# Single substitutions in a nanobody against a dinitrogenase iron-molybdenum cofactor biosynthesis protein

The target was a dinitrogenase iron-molybdenum cofactor biosynthesis protein, possibly a single domain of it.

Target sequence: MKIAIPMDDKTMEGDVCISFGRAPYFLFYDIETKDVVFIENSAATSQGGAGIKAAQMVVDNQVDALLTPRCGENAAEVLNAANVKIYKTSSASVQDNIAAFEEGTLPLLDEIHAGFHGHGGK

Starting nanobody (VHH), numbered sequentially like the target: QVQLVESGGGLVQAGGSLRLSCAASGFTFSLRPMGWYRQAPGKEREFVAAIGARSGRPYYADSVKGRFTISRDNAKNTVYLQMNSLKPEDTAVYYCAVGRGGNLYLEDDYDYWGQGTQVTVSS

Modelled complex:
Amino acid sequence: MKIAIPMDDKTMEGDVCISFGRAPYFLFYDIETKDVVFIENSAATSQGGAGIKAAQMVVDNQVDALLTPRCGENAAEVLNAANVKIYKTSSASVQDNIAAFEEGTLPLLDEIHAGFHGHGGK
Amino acid sequence: QVQLVESGGGLVQAGGSLRLSCAASGFTFSLRPMGWYRQAPGKEREFVAAIGARSGRPYYADSVKGRFTISRDNAKNTVYLQMNSLKPEDTAVYYCAVGRGGNLYLEDDYDYWGQGTQVTVSS
């Protein structure tokens, strides 16, 4: 079971980035092995479609779940088509959100709805 | 090879009690949330109760609050469901499940399931 998290910094002491598509890094975390991988997000400097491009990168890393504060409708469509479930982060701390995910206390991200049209995971 | 073996089901009169057990193996039990689901004939499988891995905090469906108690014993790799004040509508096959994380109320967030144990509550 592998999860993806948009990150401000490439460290486990860092914070979840509030922008999905333009986050500077992604954390890929395996909840069984505890393996940690940070990848620089090439979509962050994209002229357009950053959310869709970031979602495709997440899918290409074969994750089962995304933990994020926000995700745009177009990016969510890419993730949903690949069976990646999207959960809403509960705090800024990446470690706190991983613990909440492991406990099963994160809600599904319901902010995908109409309020985020055209701006996917910024 | 994850294995979940439920036991403790049976026939009981309304108002009675049963205690279900689920013996788990093949994974690190103390790190995984655990849940109980049930399926009555002709109905969808529904959430009954769950218990967090680290916190040990219990969660219940509204229909069983105050009557059912979930607990876990990490030393025995076992999760329990104490069922009191049983009603005919509690009649179902009860399934133990291992949570993968995410949201304890979502059936899709459980990745391993037991074979189930029948509970029958007669009026």

All structures and binding outcomes below are computer predictions, and none was measured.

## 1. Candidate D109Y

Binder D109, in CDR3, was replaced with tyrosine. The aspartate had formed a salt bridge with target K85 and had both hydrogen-bonded to and packed against target Y87. After D109Y, the complex was predicted to form much less readily, and the starting design remained the current lead.

No reliable binding pose emerged. Losing the negative charge while adding a bulky ring probably disrupted this polar site.

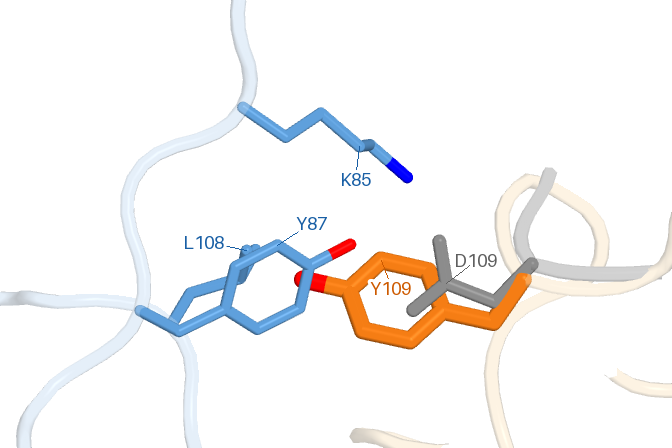
D109Y laid onto the earlier design's pose near target K85, Y87 and L108, with the old side chain gray, the new one orange and target residues blue. Throughout, dashed lines are the polar contacts of just the one model drawn; the description keeps to bonds found in a majority of the models.

## 2. Candidate L31R

Binder L31, in CDR1, had no consistent contact with the target and was changed to arginine. The predicted grip of the variant tightened, and it became the current lead.

R31 hydrogen-bonded to the backbone of target I31. This bond, which a leucine side chain cannot make, apparently outweighed the cost of bringing a positive charge close to target K34.

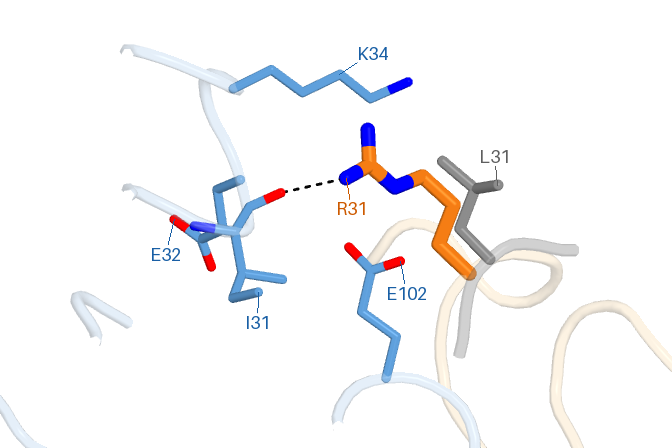
L31R with target I31, E32, K34 and E102.

## 3. Candidate G52F

Binder G52, in CDR2, only grazed target E103 and was replaced with phenylalanine. Predicted recognition of the target deteriorated sharply, and the substitution was dropped.

The variant could not be placed on the target with confidence. The adjacent binder residues A53, R54 and S55 had all used their backbones to hydrogen-bond to target E103, and a large ring may have obstructed that close approach.

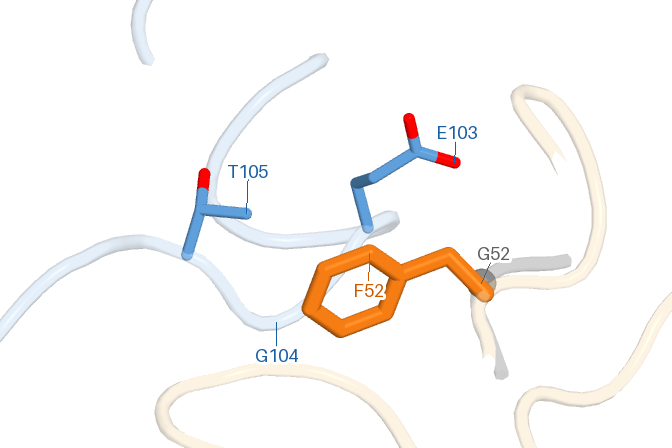
G52F with target E103, G104 and T105.

## 4. Candidate N103L

Leucine was substituted for binder N103, in CDR3, which had packed against target L106 and hydrogen-bonded to its backbone. Predicted affinity fell steeply, so the current lead kept its asparagine.

No dependable pose was obtained. Leucine is close to asparagine in size but has no polar side-chain atoms, which suggested that the hydrogen bond mattered more than the packing.

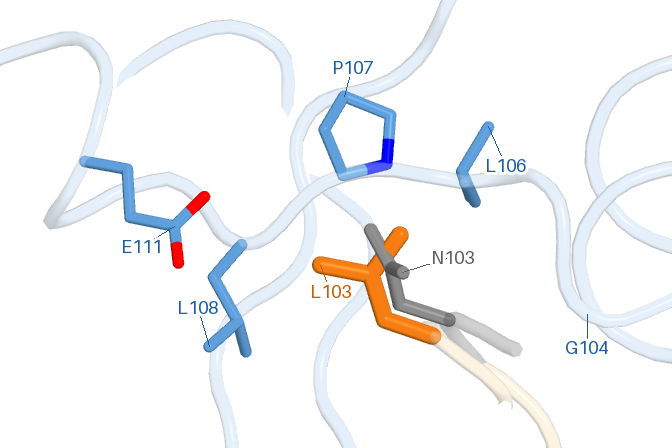
N103L with target G104, L106, P107, L108 and E111.

## 5. Candidate L104V

Binder L104, in CDR3, was shortened to valine. It had rested against target E103 and G104 and shared a main-chain hydrogen bond with the latter. With L104V in place, the binder was predicted to outperform the current lead, and it took over that role with R31 retained.

V104 kept the bond and the packing with target G104 but no longer packed against target E103. Elsewhere, binder R31 gained a salt bridge with target E102. The smaller side chain may have let the binder settle slightly differently, bringing that charge pair together.

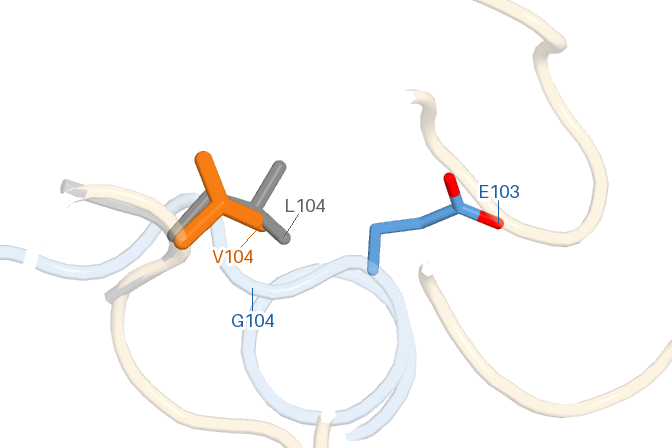
L104V with target E103 and G104.

## 6. Candidate S55R

Binder S55, in CDR2, hydrogen-bonded to target E103 through both its backbone and its hydroxyl, and was changed to arginine. The complex was predicted to form less readily, and the current lead stood.

R55 made only marginal contact with target E103. Opposite charges did not produce a salt bridge here, probably because the long side chain could not reproduce the short-range geometry of serine.

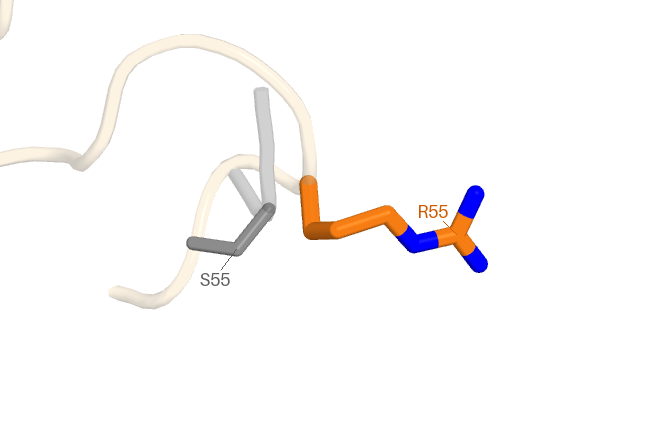
S55R with the old binder laid onto the new pose, where no target residue was close enough to be drawn.

## 7. Candidate L106P

Proline replaced binder L106, a CDR3 residue that had packed against target L108. The modelled grip on the target loosened, and the substitution was not kept.

P106 only brushed target K85 and L108. Around target K85, binder D108 gained a salt bridge, binder D109 gained packing, and the like charge of binder R100 was no longer close. These seemingly helpful changes evidently did not offset the lost leucine contact or the constraint that proline may have imposed on the loop.

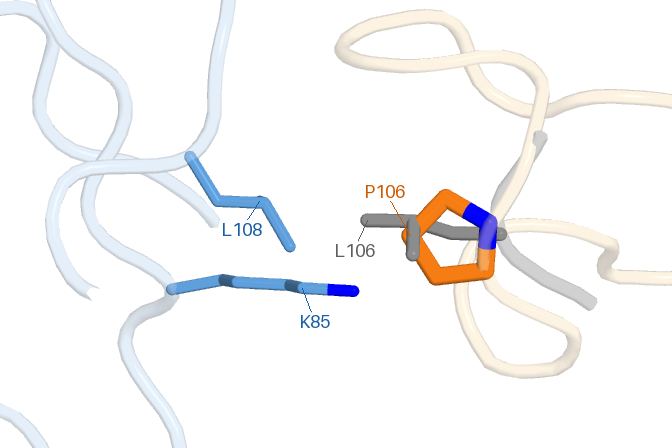
L106P with target K85 and L108.

## 8. Candidate R31I

Binder R31 was changed to isoleucine. The CDR1 arginine had a hydrogen bond to the backbone of target I31 and a salt bridge with target E102, and it lay against the like-charged target K34. Recognition was predicted to deteriorate, so R31 stayed.

The isoleucine made only slight contact with target E102. Like the original leucine, it offered neither charge nor a side-chain hydrogen-bond donor, and any relief from repulsion by target K34 was apparently too small to compensate.

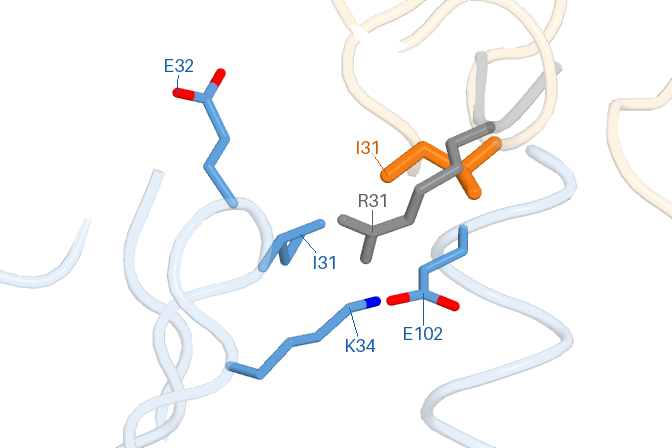
R31I with target I31, E32, K34 and E102.

## 9. Candidate R31D

The same binder arginine, bonded to target I31 and E102 and lying beside target K34, was next replaced with aspartate. Computed affinity fell by a wide margin, and the current lead was unchanged.

D31 held no lasting contact with the target, even with the oppositely charged K34. It was probably too short to pair with that lysine and may have been repelled by target E32 and E102. Charge repulsion would explain why it fared worse than isoleucine.

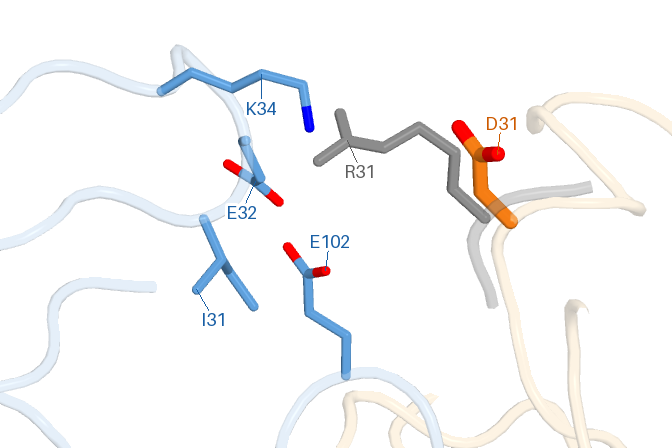
R31D with target I31, E32, K34 and E102.

## 10. Candidate G101M

Binder G101, in CDR3, lightly touched target F101, E102 and G104 and was changed to methionine. The variant was predicted to underperform the current lead severely and was set aside.

Its position on the target was unresolved. The neighboring binder G102 had made main-chain hydrogen bonds with target F101, T105 and L106. A side chain at binder position 101 may have crowded this close fit or disfavored a backbone shape that glycine allowed.

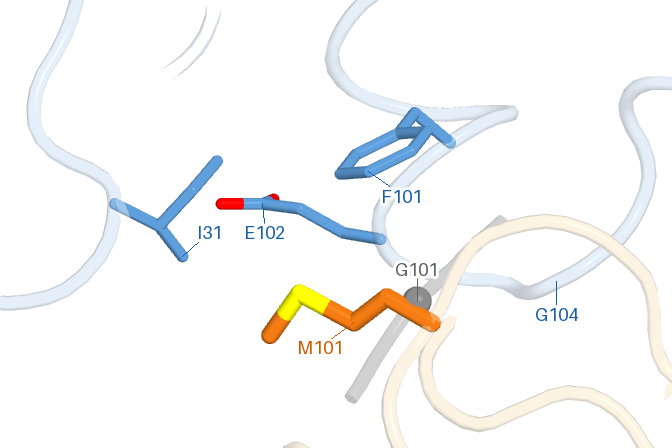
G101M with target I31, F101, E102 and G104.

## 11. Candidate P33Y

Tyrosine was substituted for binder P33, in CDR1, which had packed against target E103. The complex was predicted to form far more readily. This candidate, carrying L31R, L104V and P33Y, became the current lead.

Y33 maintained the packing against target E103 and extended it to target G104. Glycine has no side chain and leaves its backbone accessible, so the broad aromatic ring probably covered surface that proline could not reach.

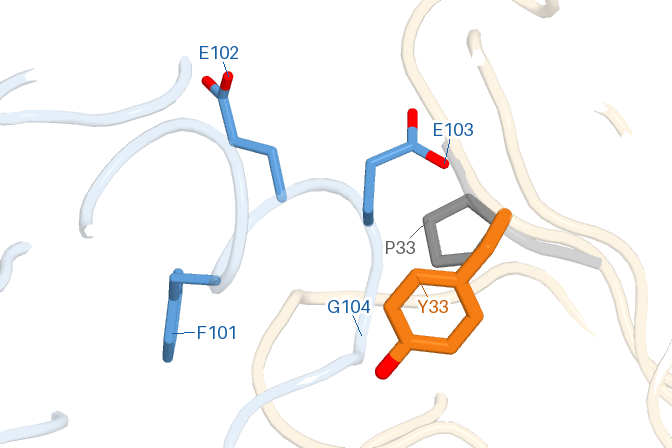
P33Y with target F101, E102, E103 and G104.

## 12. Candidate D109Q

Binder D109, the CDR3 residue salt-bridged to target K85 and held against target Y87 by packing and a hydrogen bond, was changed to glutamine. The predicted grip loosened, and the aspartate was retained.

Q109 packed against both target residues and still hydrogen-bonded to target Y87, but the salt bridge was gone. New bridges from binder R100 to target D64 and from binder D108 to target K85 did not make up the difference. This pointed to a specific need for negative charge at position 109.

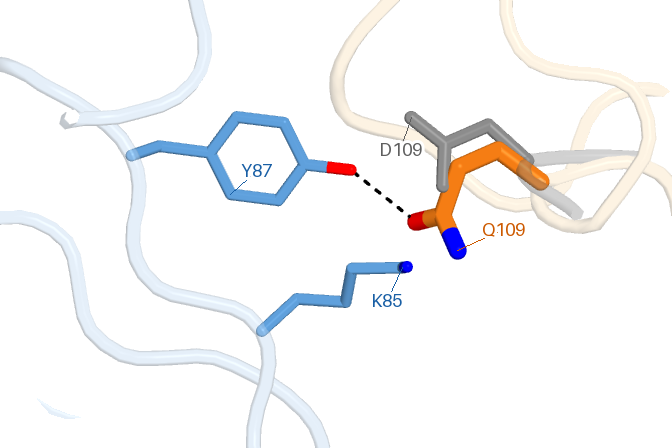
D109Q with target K85 and Y87.

## 13. Candidate G52V

Valine replaced binder G52, the CDR2 glycine in glancing contact with target E103. Modelled recognition deteriorated, and the current lead was kept.

V52 and binder R54 both gained packing against target E103. However, binder S55 lost a hydrogen bond to that glutamate, and binder R31 lost its salt bridge with target E102. Added bulk seemed to displace useful polar contacts, consistent with the greater penalty for the larger phenylalanine.

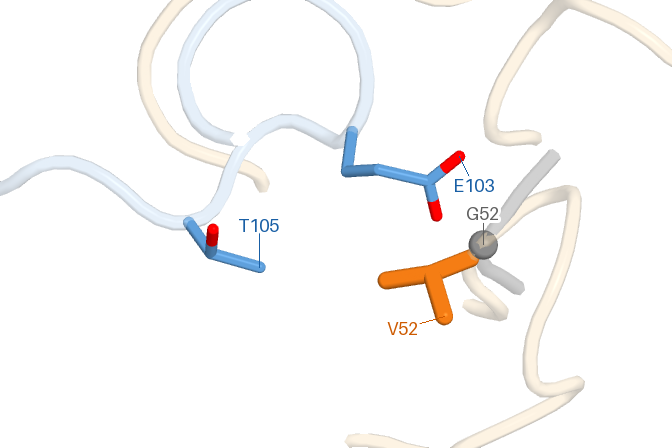
G52V with target E103 and T105.

## 14. Candidate D108T

Binder D108, in CDR3, had only a slight contact with target K85 and was changed to threonine. Predicted affinity held at about the same level, and the substitution was not adopted.

T108 hydrogen-bonded to target K85. The new bond may simply have balanced the loss of a loose charge attraction, with binder D109 already pairing with that lysine.

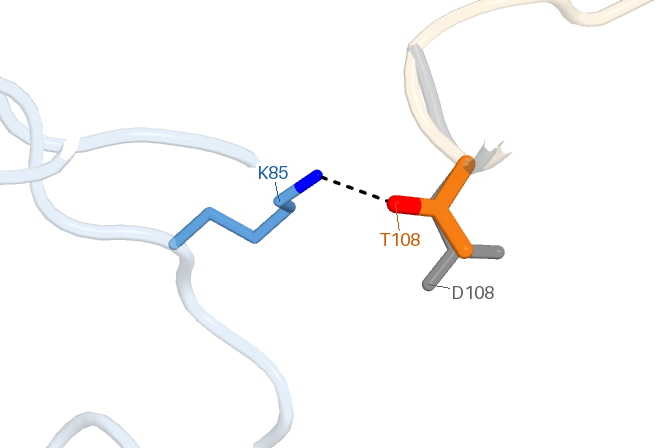
D108T with target K85.

## 15. Candidate Y33A

Binder Y33, whose CDR1 ring lay against target E103 and G104, was reduced to alanine. The variant was predicted to fall far short of the current lead, so the tyrosine stayed.

A33 scarcely reached target E102 and E103. Since both alanine and proline were much inferior to tyrosine, the earlier gain probably came from the large side chain itself rather than from the removal of proline.

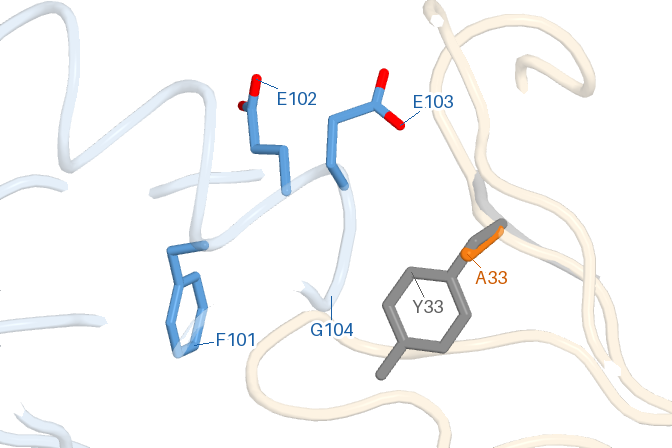
Y33A with target F101, E102, E103 and G104.

## 16. Candidate D109S

Serine was substituted for binder D109, which linked CDR3 to target K85 by a salt bridge and to target Y87 by packing and a hydrogen bond. The complex was expected to form less readily, and the current lead stood.

S109 kept only a faint contact with target Y87. As with glutamine, binder R100 paired with target D64 and binder D108 with target K85, without rescuing the result. Neutral replacements of different sizes had all lost ground, again implicating the charge.

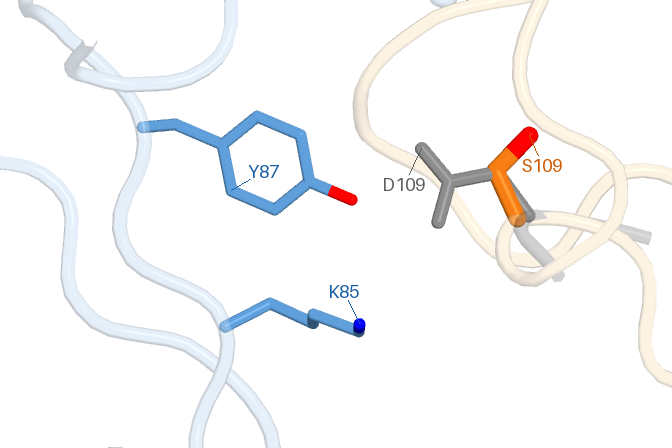
D109S with target K85 and Y87.

## 17. Candidate R100K

Binder R100, in CDR3, was changed to lysine. It had packed against target M1, hydrogen-bonded to target Y87 and sat near the like charge of target K85. The computed grip neither tightened nor loosened appreciably, and the current lead kept its arginine.

K100 retained only the packing against target M1. The lost hydrogen bond and the reduced repulsion may have cancelled, or both may have been minor.

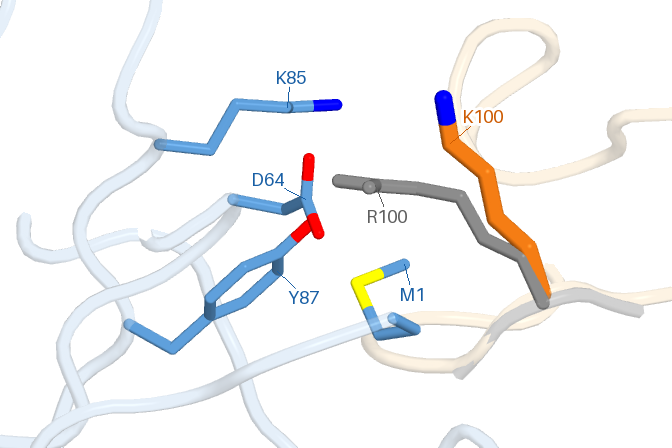
R100K with target M1, D64, K85 and Y87.

## 18. Candidate N103T

Binder N103, which hydrogen-bonded from CDR3 to the backbone of target L106, was replaced with threonine. Predicted recognition deteriorated, and the substitution was rejected.

T103 merely skimmed target G104 and L106, and binder R31 lost its salt bridge with target E102. Although polar, threonine was probably too short to make the asparagine's bond. Together with the leucine result, this suggested that the position needed both polarity and reach.

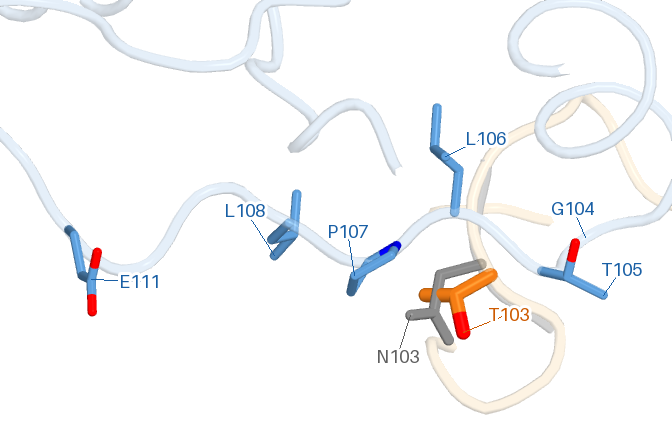
N103T with target G104, L106, P107, L108 and E111.

## Final design and the preferences of the target

The best design was candidate 11, which combined L31R, P33Y and L104V. It was predicted to bind far better than the starting nanobody, and its interface was modelled with confidence.

Final sequence: QVQLVESGGGLVQAGGSLRLSCAASGFTFSRRYMGWYRQAPGKEREFVAAIGARSGRPYYADSVKGRFTISRDNAKNTVYLQMNSLKPEDTAVYYCAVGRGGNVYLEDDYDYWGQGTQVTVSS

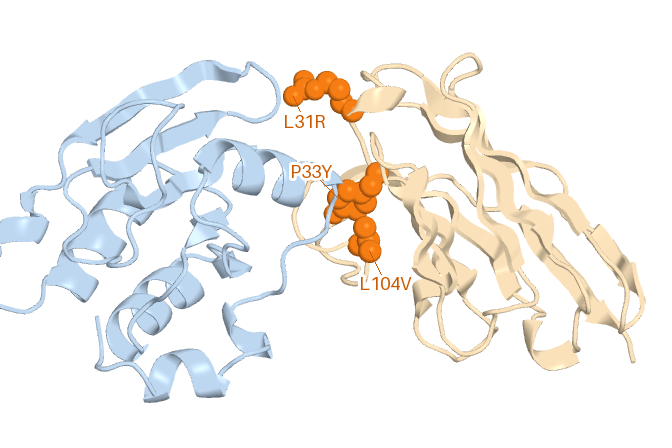
The whole final complex, with the target pale blue, the binder pale orange and the side chains that differ from the start shown as orange spheres.

The predictions favored a binder that fitted closely along target residues F101 to L108, relying heavily on backbone hydrogen bonds. Binder G102 and V104 paired main chain to main chain with this stretch, while binder A53, R54 and S55 held target E103. Asparagine was preferred at binder position 103 for its bond to the backbone of target L106, and serine over arginine at position 55. Packing was best served by a large aromatic residue at position 33 over target E103 and G104, a compact valine at 104, and leucine at 106 against target L108.

On the flanks, the predictions favored a long, positive side chain at binder position 31, reaching target I31 and E102, and aspartate at 109, engaging target K85 and Y87. Binder R32 also formed a salt bridge with target E32 in the final model, though it was never varied. Positions 100 and 108 tolerated lysine and threonine, respectively.

The predictions argued against adding side chains at binder glycines 52 and 101, placing an acidic or hydrophobic residue at 31, shrinking the residue at 33, putting proline at 106, or removing the charge at 109. New contacts did not improve predicted binding when they came at the expense of the established hydrogen bonds and salt bridges.